Nanobody variants against an HMA domain-containing protein

The target is an HMA domain-containing protein from Solitalea.

Target sequence: MSTLLQNRTIHIFKTNIHDQPDVNAIASALNNLPGILKWNVAIDDCDKILRIESTQTEPDEYIDLVKTLGYSCEELTF

Starting nanobody, numbered sequentially along its chain: QVQLVETGGGLVQPGGSLRLSCTASGFTSDDDLMTWYRQAPGKQRELVAVIILENDKTNYTDSVRGRFTISRDNTKNMVYLQMNSLKPEDTAVYYCNVFGSESWGQGTQVTVSS

This is the structural model for those sequences.
Amino acid sequence: MSTLLQNRTIHIFKTNIHDQPDVNAIASALNNLPGILKWNVAIDDCDKILRIESTQTEPDEYIDLVKTLGYSCEELTF
Amino acid sequence: QVQLVETGGGLVQPGGSLRLSCTASGFTSDDDLMTWYRQAPGKQRELVAVIILENDKTNYTDSVRGRFTISRDNTKNMVYLQMNSLKPEDTAVYYCNVFGSESWGQGTQVTVSS
Repeated sequence: MSTLLQNRTIHIFKTNIHDQPDVNAIASALNNLPGILKWNVAIDDCDKILRIESTQTEPDEYIDLVKTLGYSCEELTF
Repeated sequence: QVQLVETGGGLVQPGGSLRLSCTASGFTSDDDLMTWYRQAPGKQRELVAVIILENDKTNYTDSVRGRFTISRDNTKNMVYLQMNSLKPEDTAVYYCNVFGSESWGQGTQVTVSS
């Protein structure tokens, strides 16, 4: 537990994950990835923000996974 | 249930500054992300800035980067948005929220006009 708490990164992405069926479609893929501590999507705003709390510092694996499932995904560079 | 009260809006000339304040209550220890959104007339609500409550790391949409600063005060349960170098395109109602919450405050109007 203590080691896991020391290595957390919040990744934020703009997506087109539109509704709950879309969220369900990505759920089994995200839930199977080691290192993801929790995630959620704000489907009620225009940006469809995907938030992932992870032990990984780099977002590339998540971007690739979401795109492979058929959705747009770009890191919010603000 | 989360309750949000936004204040600090007003009418300001281009190039001016405003500081928005957000009093947030009712969130839990599982909440980790505070946000500012804005909604211009005839447009959808869009993200402006985020702050991660655990480490105060922040990020901004490109149109405000370098001009706006999100911050917070743990001792007062306050989140702030300092807005500098304001432009007419910043005109909107500004909302704060906890990420993922379906409860919204009334927002605070910012109008940038000469």

All structures and binding effects here are computed predictions, not laboratory measurements.

1. In the starting design, the first running best, CDR2's Asn59 rests against the target's Phe78, while CDR3's Glu102 makes no steady contact. Is the Asn59Asp/Glu102Leu variant predicted to bind more tightly? No, less tightly. No reliable pose emerges, so its contacts are unknown. A negative charge beside the hydrophobic ring of Phe78 may be unwelcome, though either change could be responsible.

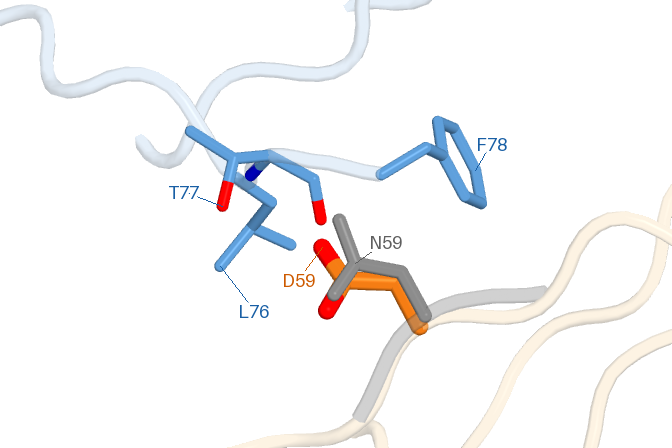
Asn59Asp near the target's Leu76, Thr77 and Phe78, with the old side chain gray, the new one orange and target residues blue. Throughout, dashed lines are the polar contacts of just the one model drawn; the description keeps to bonds found in a majority of the models.

2. In CDR2, Ile52 touches the target's Ile10 and Glu54 forms a salt bridge with its Arg8. CDR3's Phe99 lies against the target's Asn40, Ala42, Ile49 and Arg51. Assuming Ile52Ser/Glu54Val/Phe99Met were built, would it beat the running best? Probably not; it is predicted to fall short. Its placement is uncertain. Giving up a hydrophobic side chain and a charge pair together could explain the loss.

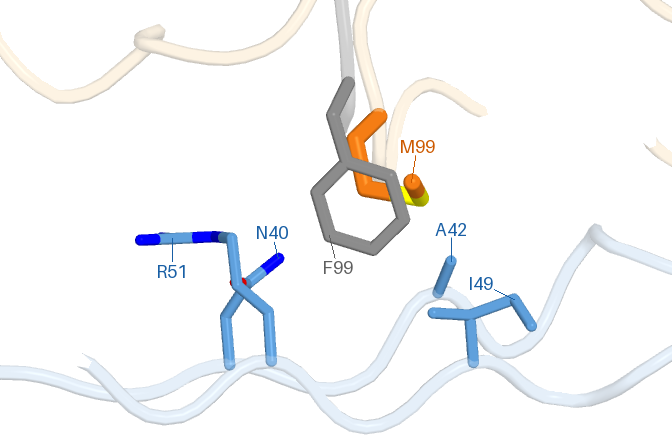
Phe99Met beside the target's Asn40, Ala42, Ile49 and Arg51.

3. CDR1's Asp32 pairs with the target's Arg51 but also sits near its like-charged Glu53. In CDR2, Ile52 meets the target's Ile10 and Asn55 has no lasting contact. Can Asp32Asn/Ile52Val/Asn55Thr be regarded as beneficial for engaging the target? No, it is predicted to be detrimental. There is no dependable pose to inspect. Neutralizing position 32 removes both an attraction and a repulsion, so the shorter valine is just as plausible a cause.

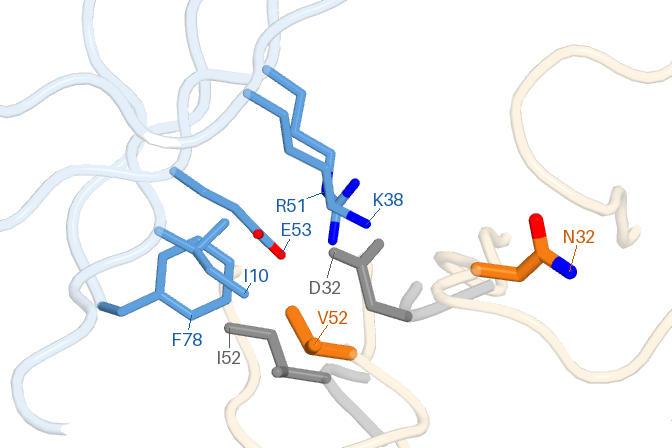
Asp32Asn and Ile52Val with the target's Ile10, Lys38, Arg51, Glu53 and Phe78.

4. CDR2's Val50 leans on the target's Phe78, and Phe99 covers its Asn40, Ala42, Ile49 and Arg51. Does Val50Ile/Phe99Tyr make the binder stick better? No, predicted binding stays roughly where it was, and neither change is kept. Ile50 still meets Phe78. Tyr99 retains the old contacts and hydrogen-bonds to the target backbone at Asn40, Ala42 and Ile49, while the binder's Asp32 and Leu33 settle against Arg51. Burying a hydroxyl costs its bonds to water, which may cancel the gain.

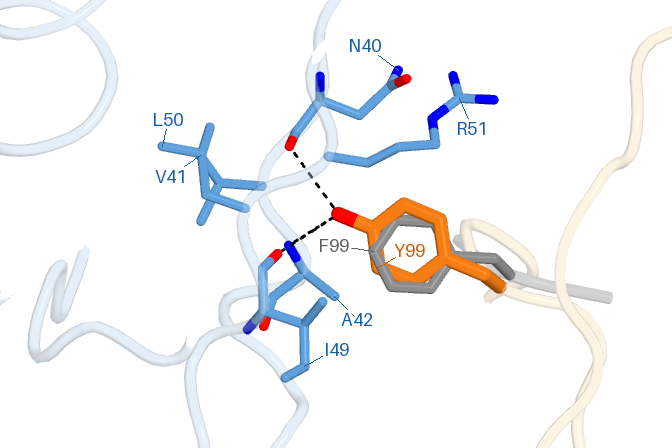
Phe99Tyr among the target's Asn40, Val41, Ala42, Ile49, Leu50 and Arg51.

5. With Val50 still against the target's Phe78 and Phe99 against the patch around its Ile49 and Arg51, is Val50Leu/Phe99Lys expected to bind more tightly than the running best? No, less tightly. The complex cannot be modelled with confidence. Lysine would bring a positive charge close to Arg51, a likely source of repulsion, although the differently branched leucine may also contribute.

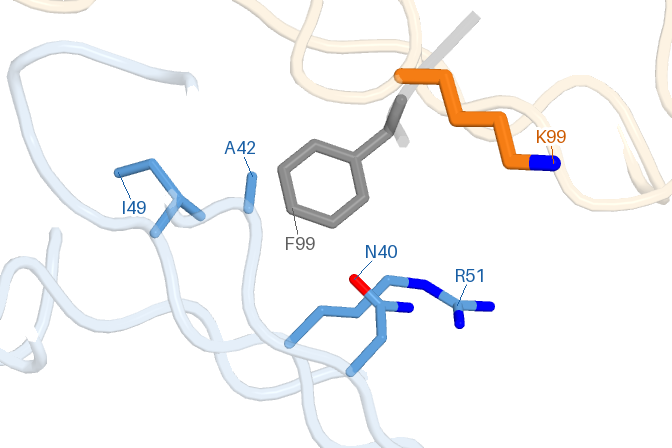
Phe99Lys beside the target's Asn40, Ala42, Ile49 and Arg51.

6. Within CDR2, Ile52 touches the target's Ile10, Thr58 has no steady partner, and Asn59 touches the target's Phe78. If Ile52Leu/Thr58Pro/Asn59Trp were built, would it outdo the running best? Most likely, yes, according to the prediction, and it becomes the running best. Trp59 spreads across the target's Lys14, Leu76 and Phe78, Leu52 lies against Phe78, and Pro58 grazes it. Together they probably bury more hydrophobic surface around the target's C-terminal residue, but their shares cannot be separated.

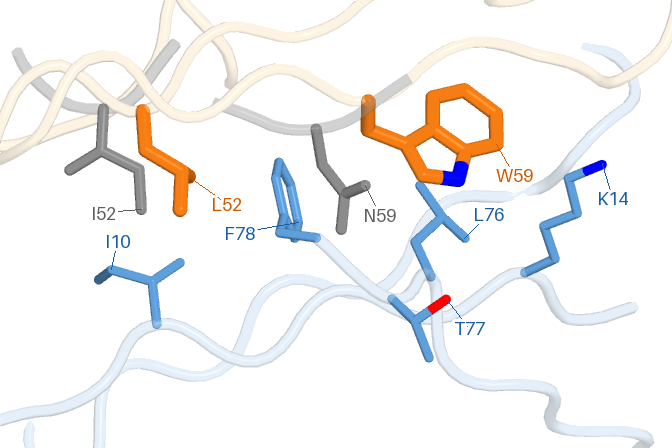
Asn59Trp and Ile52Leu with the target's Ile10, Lys14, Leu76, Thr77 and Phe78.

7. CDR1's Leu33 rests on the target's Ile12, Leu52 on its Phe78, and Phe99 on its Asn40, Ala42, Ile49 and Arg51. Can Leu33Asp/Leu52Trp/Phe99Tyr be considered helpful for engaging the target? No, it is predicted to be strongly detrimental. No trustworthy pose is found. Since Tyr99 is tolerated in variant 4, suspicion falls more on a charge beside Ile12 or on crowding by Trp52.

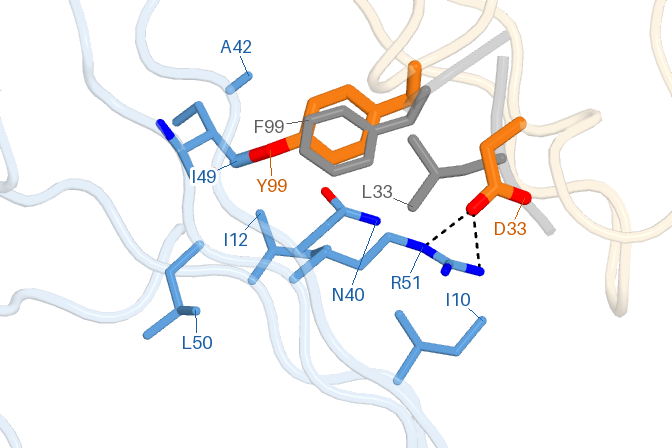
Phe99Tyr and Leu33Asp near the target's Ile10, Ile12, Asn40, Ala42, Ile49 and Arg51.

8. Pro58 brushes the target's Phe78, Trp59 spans its Lys14, Leu76 and Phe78, and Phe99 occupies the patch around its Ile49. Does Pro58Val/Trp59Phe/Phe99Val improve the binder's hold? No, predicted binding becomes far worse. The binder has no well-defined position on the target. Phenylalanine may cover less of the surface that tryptophan spans, and losing proline may loosen CDR2, but Val99 cannot be excluded as a cause.

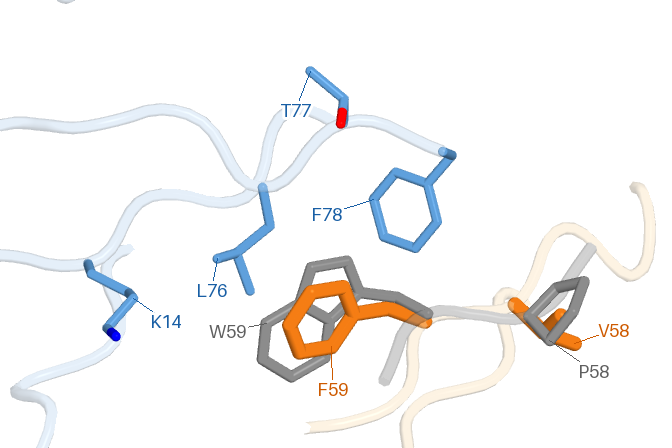
Trp59Phe and Pro58Val beside the target's Lys14, Leu76, Thr77 and Phe78.

9. Asp32 forms a salt bridge with the target's Arg51, and Leu52 sits against its Phe78. Is Asp32Gln/Leu52Ile computed to bind more tightly than the running best? No, less tightly. Its pose is too uncertain to interpret. Isoleucine, the original residue, branches closer to the backbone and may reach Phe78 less well, while glutamine is longer than aspartate and uncharged. Either difference could matter.

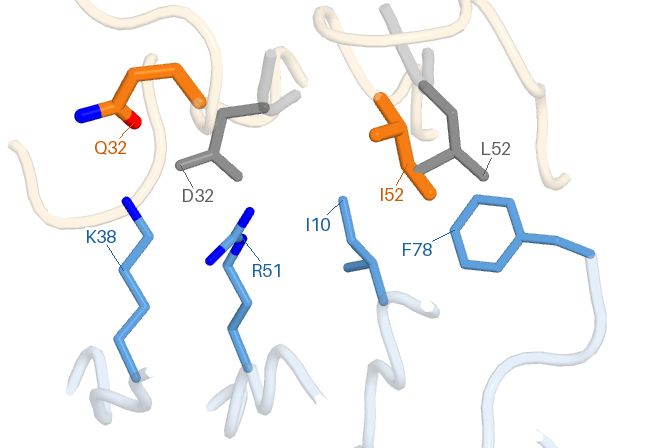
Asp32Gln and Leu52Ile with the target's Ile10, Lys38, Arg51 and Phe78.

10. Leu33 contacts the target's Ile12, and Trp59 its Lys14, Leu76 and Phe78. Were Leu33Tyr/Trp59Phe made, would it beat the running best? Probably not; the prediction has it falling short. Again no convincing pose results. Tyrosine may be too bulky at position 33, and this second setback involving Phe59 hints that tryptophan's larger ring system is useful.

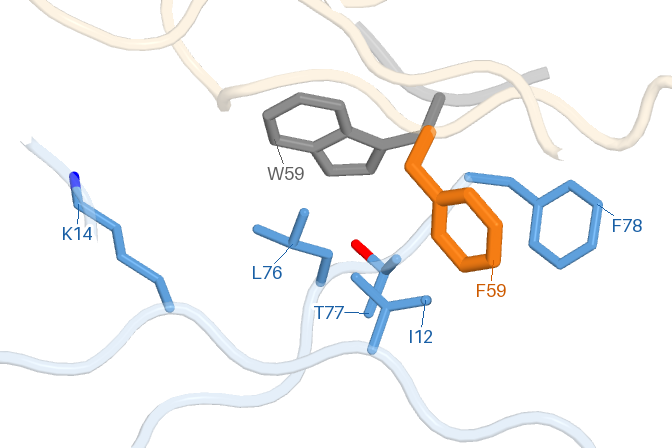
Trp59Phe near the target's Ile12, Lys14, Leu76, Thr77 and Phe78.

11. Val50 touches the target's Phe78, while CDR3's Gly100 only skims its Asn40. Can Val50Ile/Gly100Trp be regarded as beneficial for engagement? Yes, it is predicted to be beneficial, and both changes join the running best. Trp100 lies across the target's strand residues Lys38, Trp39, Asn40 and Arg51. Ile50 keeps the Phe78 contact, and Phe99 loses touch with the target's Ala42. An indole suits the long lysine and arginine side chains, so the newly covered surface probably helps, though Trp100 is not tested alone.

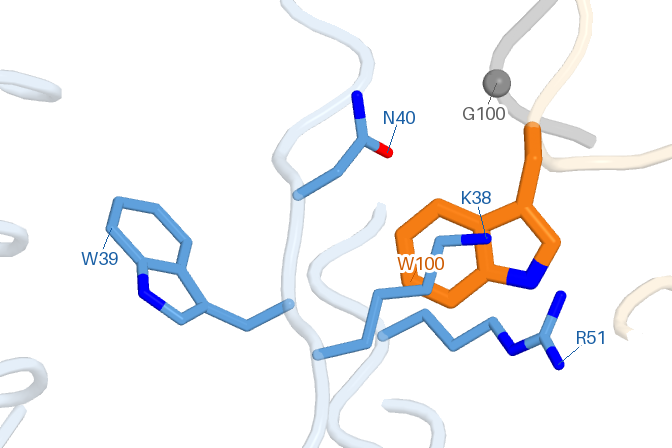
Gly100Trp with the target's Lys38, Trp39, Asn40 and Arg51.

12. In CDR1, Asp30 now pairs with the target's Lys38. Asp32 touches its Ile10, pairs with its Arg51 and sits near its Glu53. Does Asp30Thr/Asp32Asn make the binder stick better? No, modelled binding stays about level, and the running best stands. Both salt bridges disappear; Thr30 grazes the target's Arg8 and Glu53, and Asn32 stays against Ile10. Trp100 gains a hydrogen bond to Glu53, while framework Tyr37 loses one to the target's Asp45. Phe99 trades the target's Ile49 for Ile10. Relief of the repulsion with Glu53 may help offset the losses.

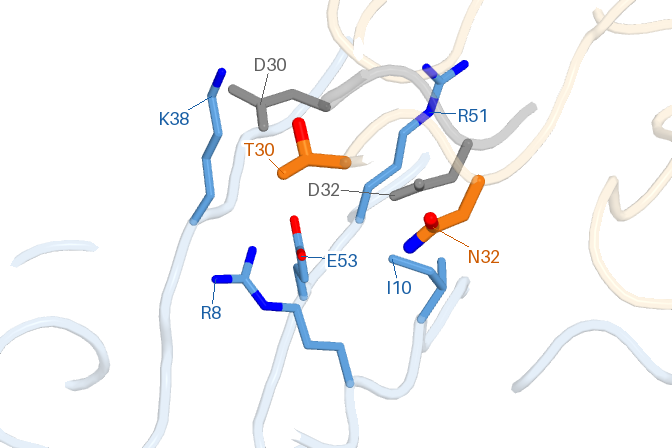
Asp32Asn and Asp30Thr among the target's Arg8, Ile10, Lys38, Arg51 and Glu53.

13. Ile50 rests on the target's Phe78, CDR2's Lys57 brushes it, and Phe99 contacts the target's Ile49 and Arg51. Is Ile50Leu/Lys57Arg/Phe99Leu predicted to bind more tightly than the running best? No, less tightly. Leu50 reaches the target's Ile12 as well as Phe78, and Arg57 still only brushes Phe78, but Leu99 has no steady contact. Leaving Ile49 and Arg51 without a partner at position 99 may outweigh the added packing.

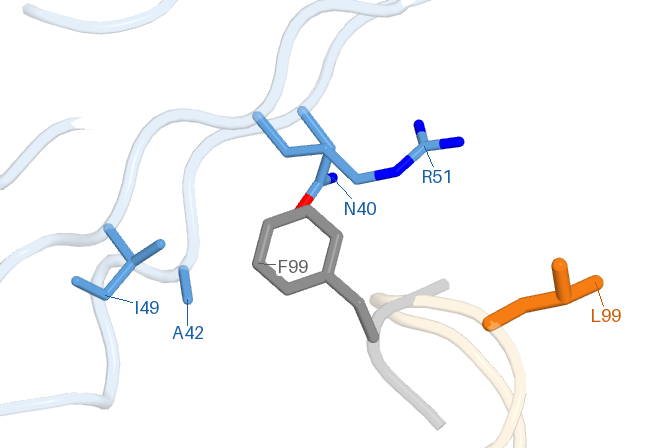
Phe99Leu beside the target's Asn40, Ala42, Ile49 and Arg51.

14. Pro58 lightly touches the target's Phe78, and Trp59 covers its Lys14, Leu76 and Phe78. Assuming Pro58Tyr/Trp59Ile were built, would it surpass the running best? Probably not; it is expected to bind more weakly. Tyr58 remains peripheral, and Ile59 keeps Leu76 and Phe78 but exchanges Lys14 for the target's Ile12. Ile50 shifts from Phe78 to Ile12, Leu33 gains the target's Arg51, and Asp32 leaves its Ile10. The smaller residue at 59 seems unable to replace tryptophan's broad face, though losing proline may also count.

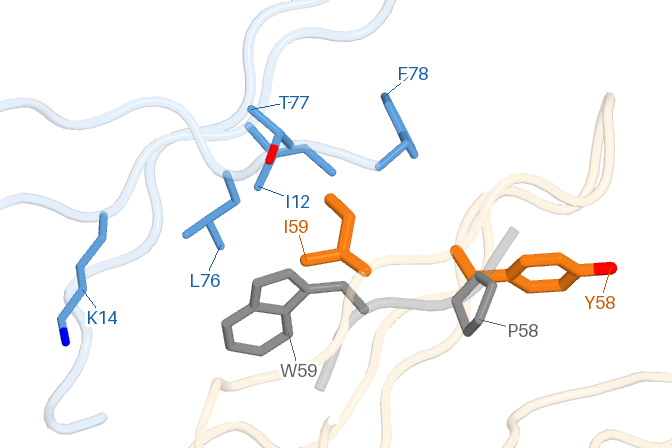
Trp59Ile and Pro58Tyr with the target's Ile12, Lys14, Leu76, Thr77 and Phe78.

15. Leu52 lies against the target's Phe78, and Phe99 against its Ile49 and Arg51. Can Leu52Tyr/Phe99His be seen as an aid to binding? No, it is predicted to be highly detrimental. Tyr52 still meets Phe78, but Ile50 no longer does, and His99 hardly reaches Arg51. Asp32 loses its salt bridge to Arg51, Tyr37 switches its hydrogen bond from the target's Asp45 to Arg51, and Trp59 bonds to the backbone of the target's Thr77. These scattered shifts suggest a binder that is seated less well.

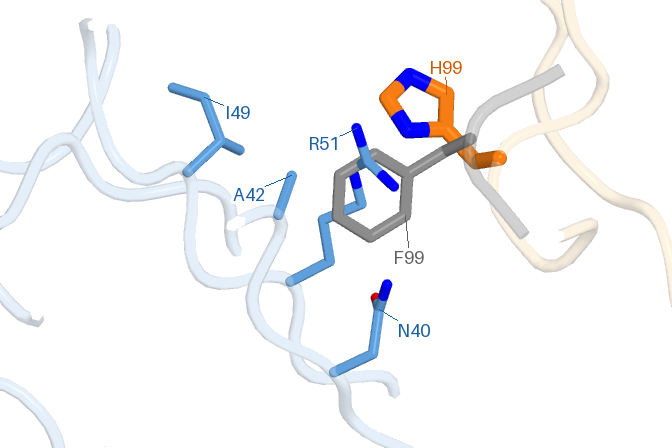
Phe99His beside the target's Asn40, Ala42, Ile49 and Arg51.

16. Leu33 now makes only slight contact with the target's Ile12, while Phe99 touches its Ile49 and Arg51. Does Leu33Ser/Phe99Pro make the binder stick better? Yes, predicted binding improves greatly, and this becomes the running best. Ser33 hydrogen-bonds to Arg51 and Pro99 rests against it, while Asp32 gives up its salt bridge there. Asp30 pairs with the target's Arg8, and Ile50 gains Ile12. Two compact residues may accommodate Arg51 better, and proline may stiffen CDR3 beside Trp100, but neither change is isolated.

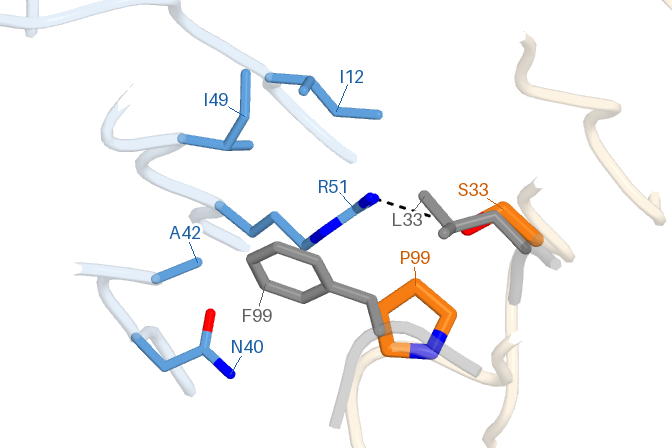
Phe99Pro and Leu33Ser with the target's Ile12, Asn40, Ala42, Ile49 and Arg51.

Variant 16 is the best overall. It carries Leu33Ser/Val50Ile/Ile52Leu/Thr58Pro/Asn59Trp/Phe99Pro/Gly100Trp and is predicted to bind far better than the starting design, with a confidently modelled interface.

Final sequence: QVQLVETGGGLVQPGGSLRLSCTASGFTSDDDSMTWYRQAPGKQRELVAIILLENDKPWYTDSVRGRFTISRDNTKNMVYLQMNSLKPEDTAVYYCNVPWSESWGQGTQVTVSS

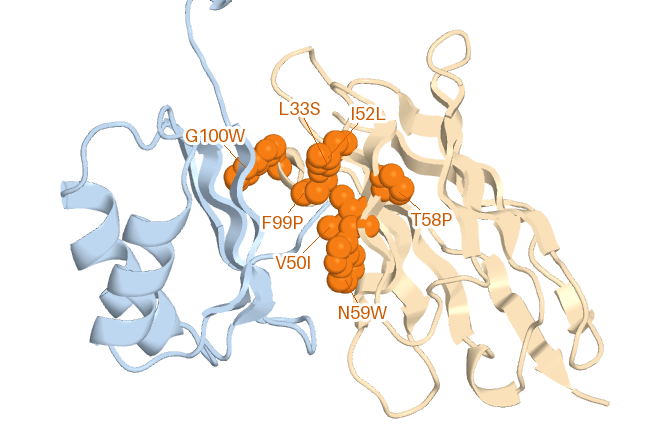
The whole final complex, with the target pale blue, the binder pale orange and side chains that differ from the start as orange spheres.

The predictions favor hydrophobic cover around the target's Phe78, supplied by the binder's Ile50, Leu52 and Trp59, with Trp59 extending to the target's Lys14 and Leu76. They also favor a broad aromatic at binder position 100, over the target's Lys38, Trp39, Asn40 and Arg51. That arginine appears best served by a small hydrogen-bonding residue at 33 together with proline at 99; a salt bridge from Asp32 seems dispensable.

The unchanged framework holds the target's acidic loop: the binder's Tyr37 and Arg45 engage Asp45, its Gln44 and Glu46 touch Cys46, and its Leu47 contacts Asp47 and Ile49. These positions are never varied, so their importance is untested.

The predictions disfavor variants with smaller residues replacing Trp59, large aromatics at 52, aspartate or tyrosine at 33, leucine at 50, or methionine, lysine, valine, leucine or histidine at 99. Each appears only alongside other changes, so these are cautions rather than rules.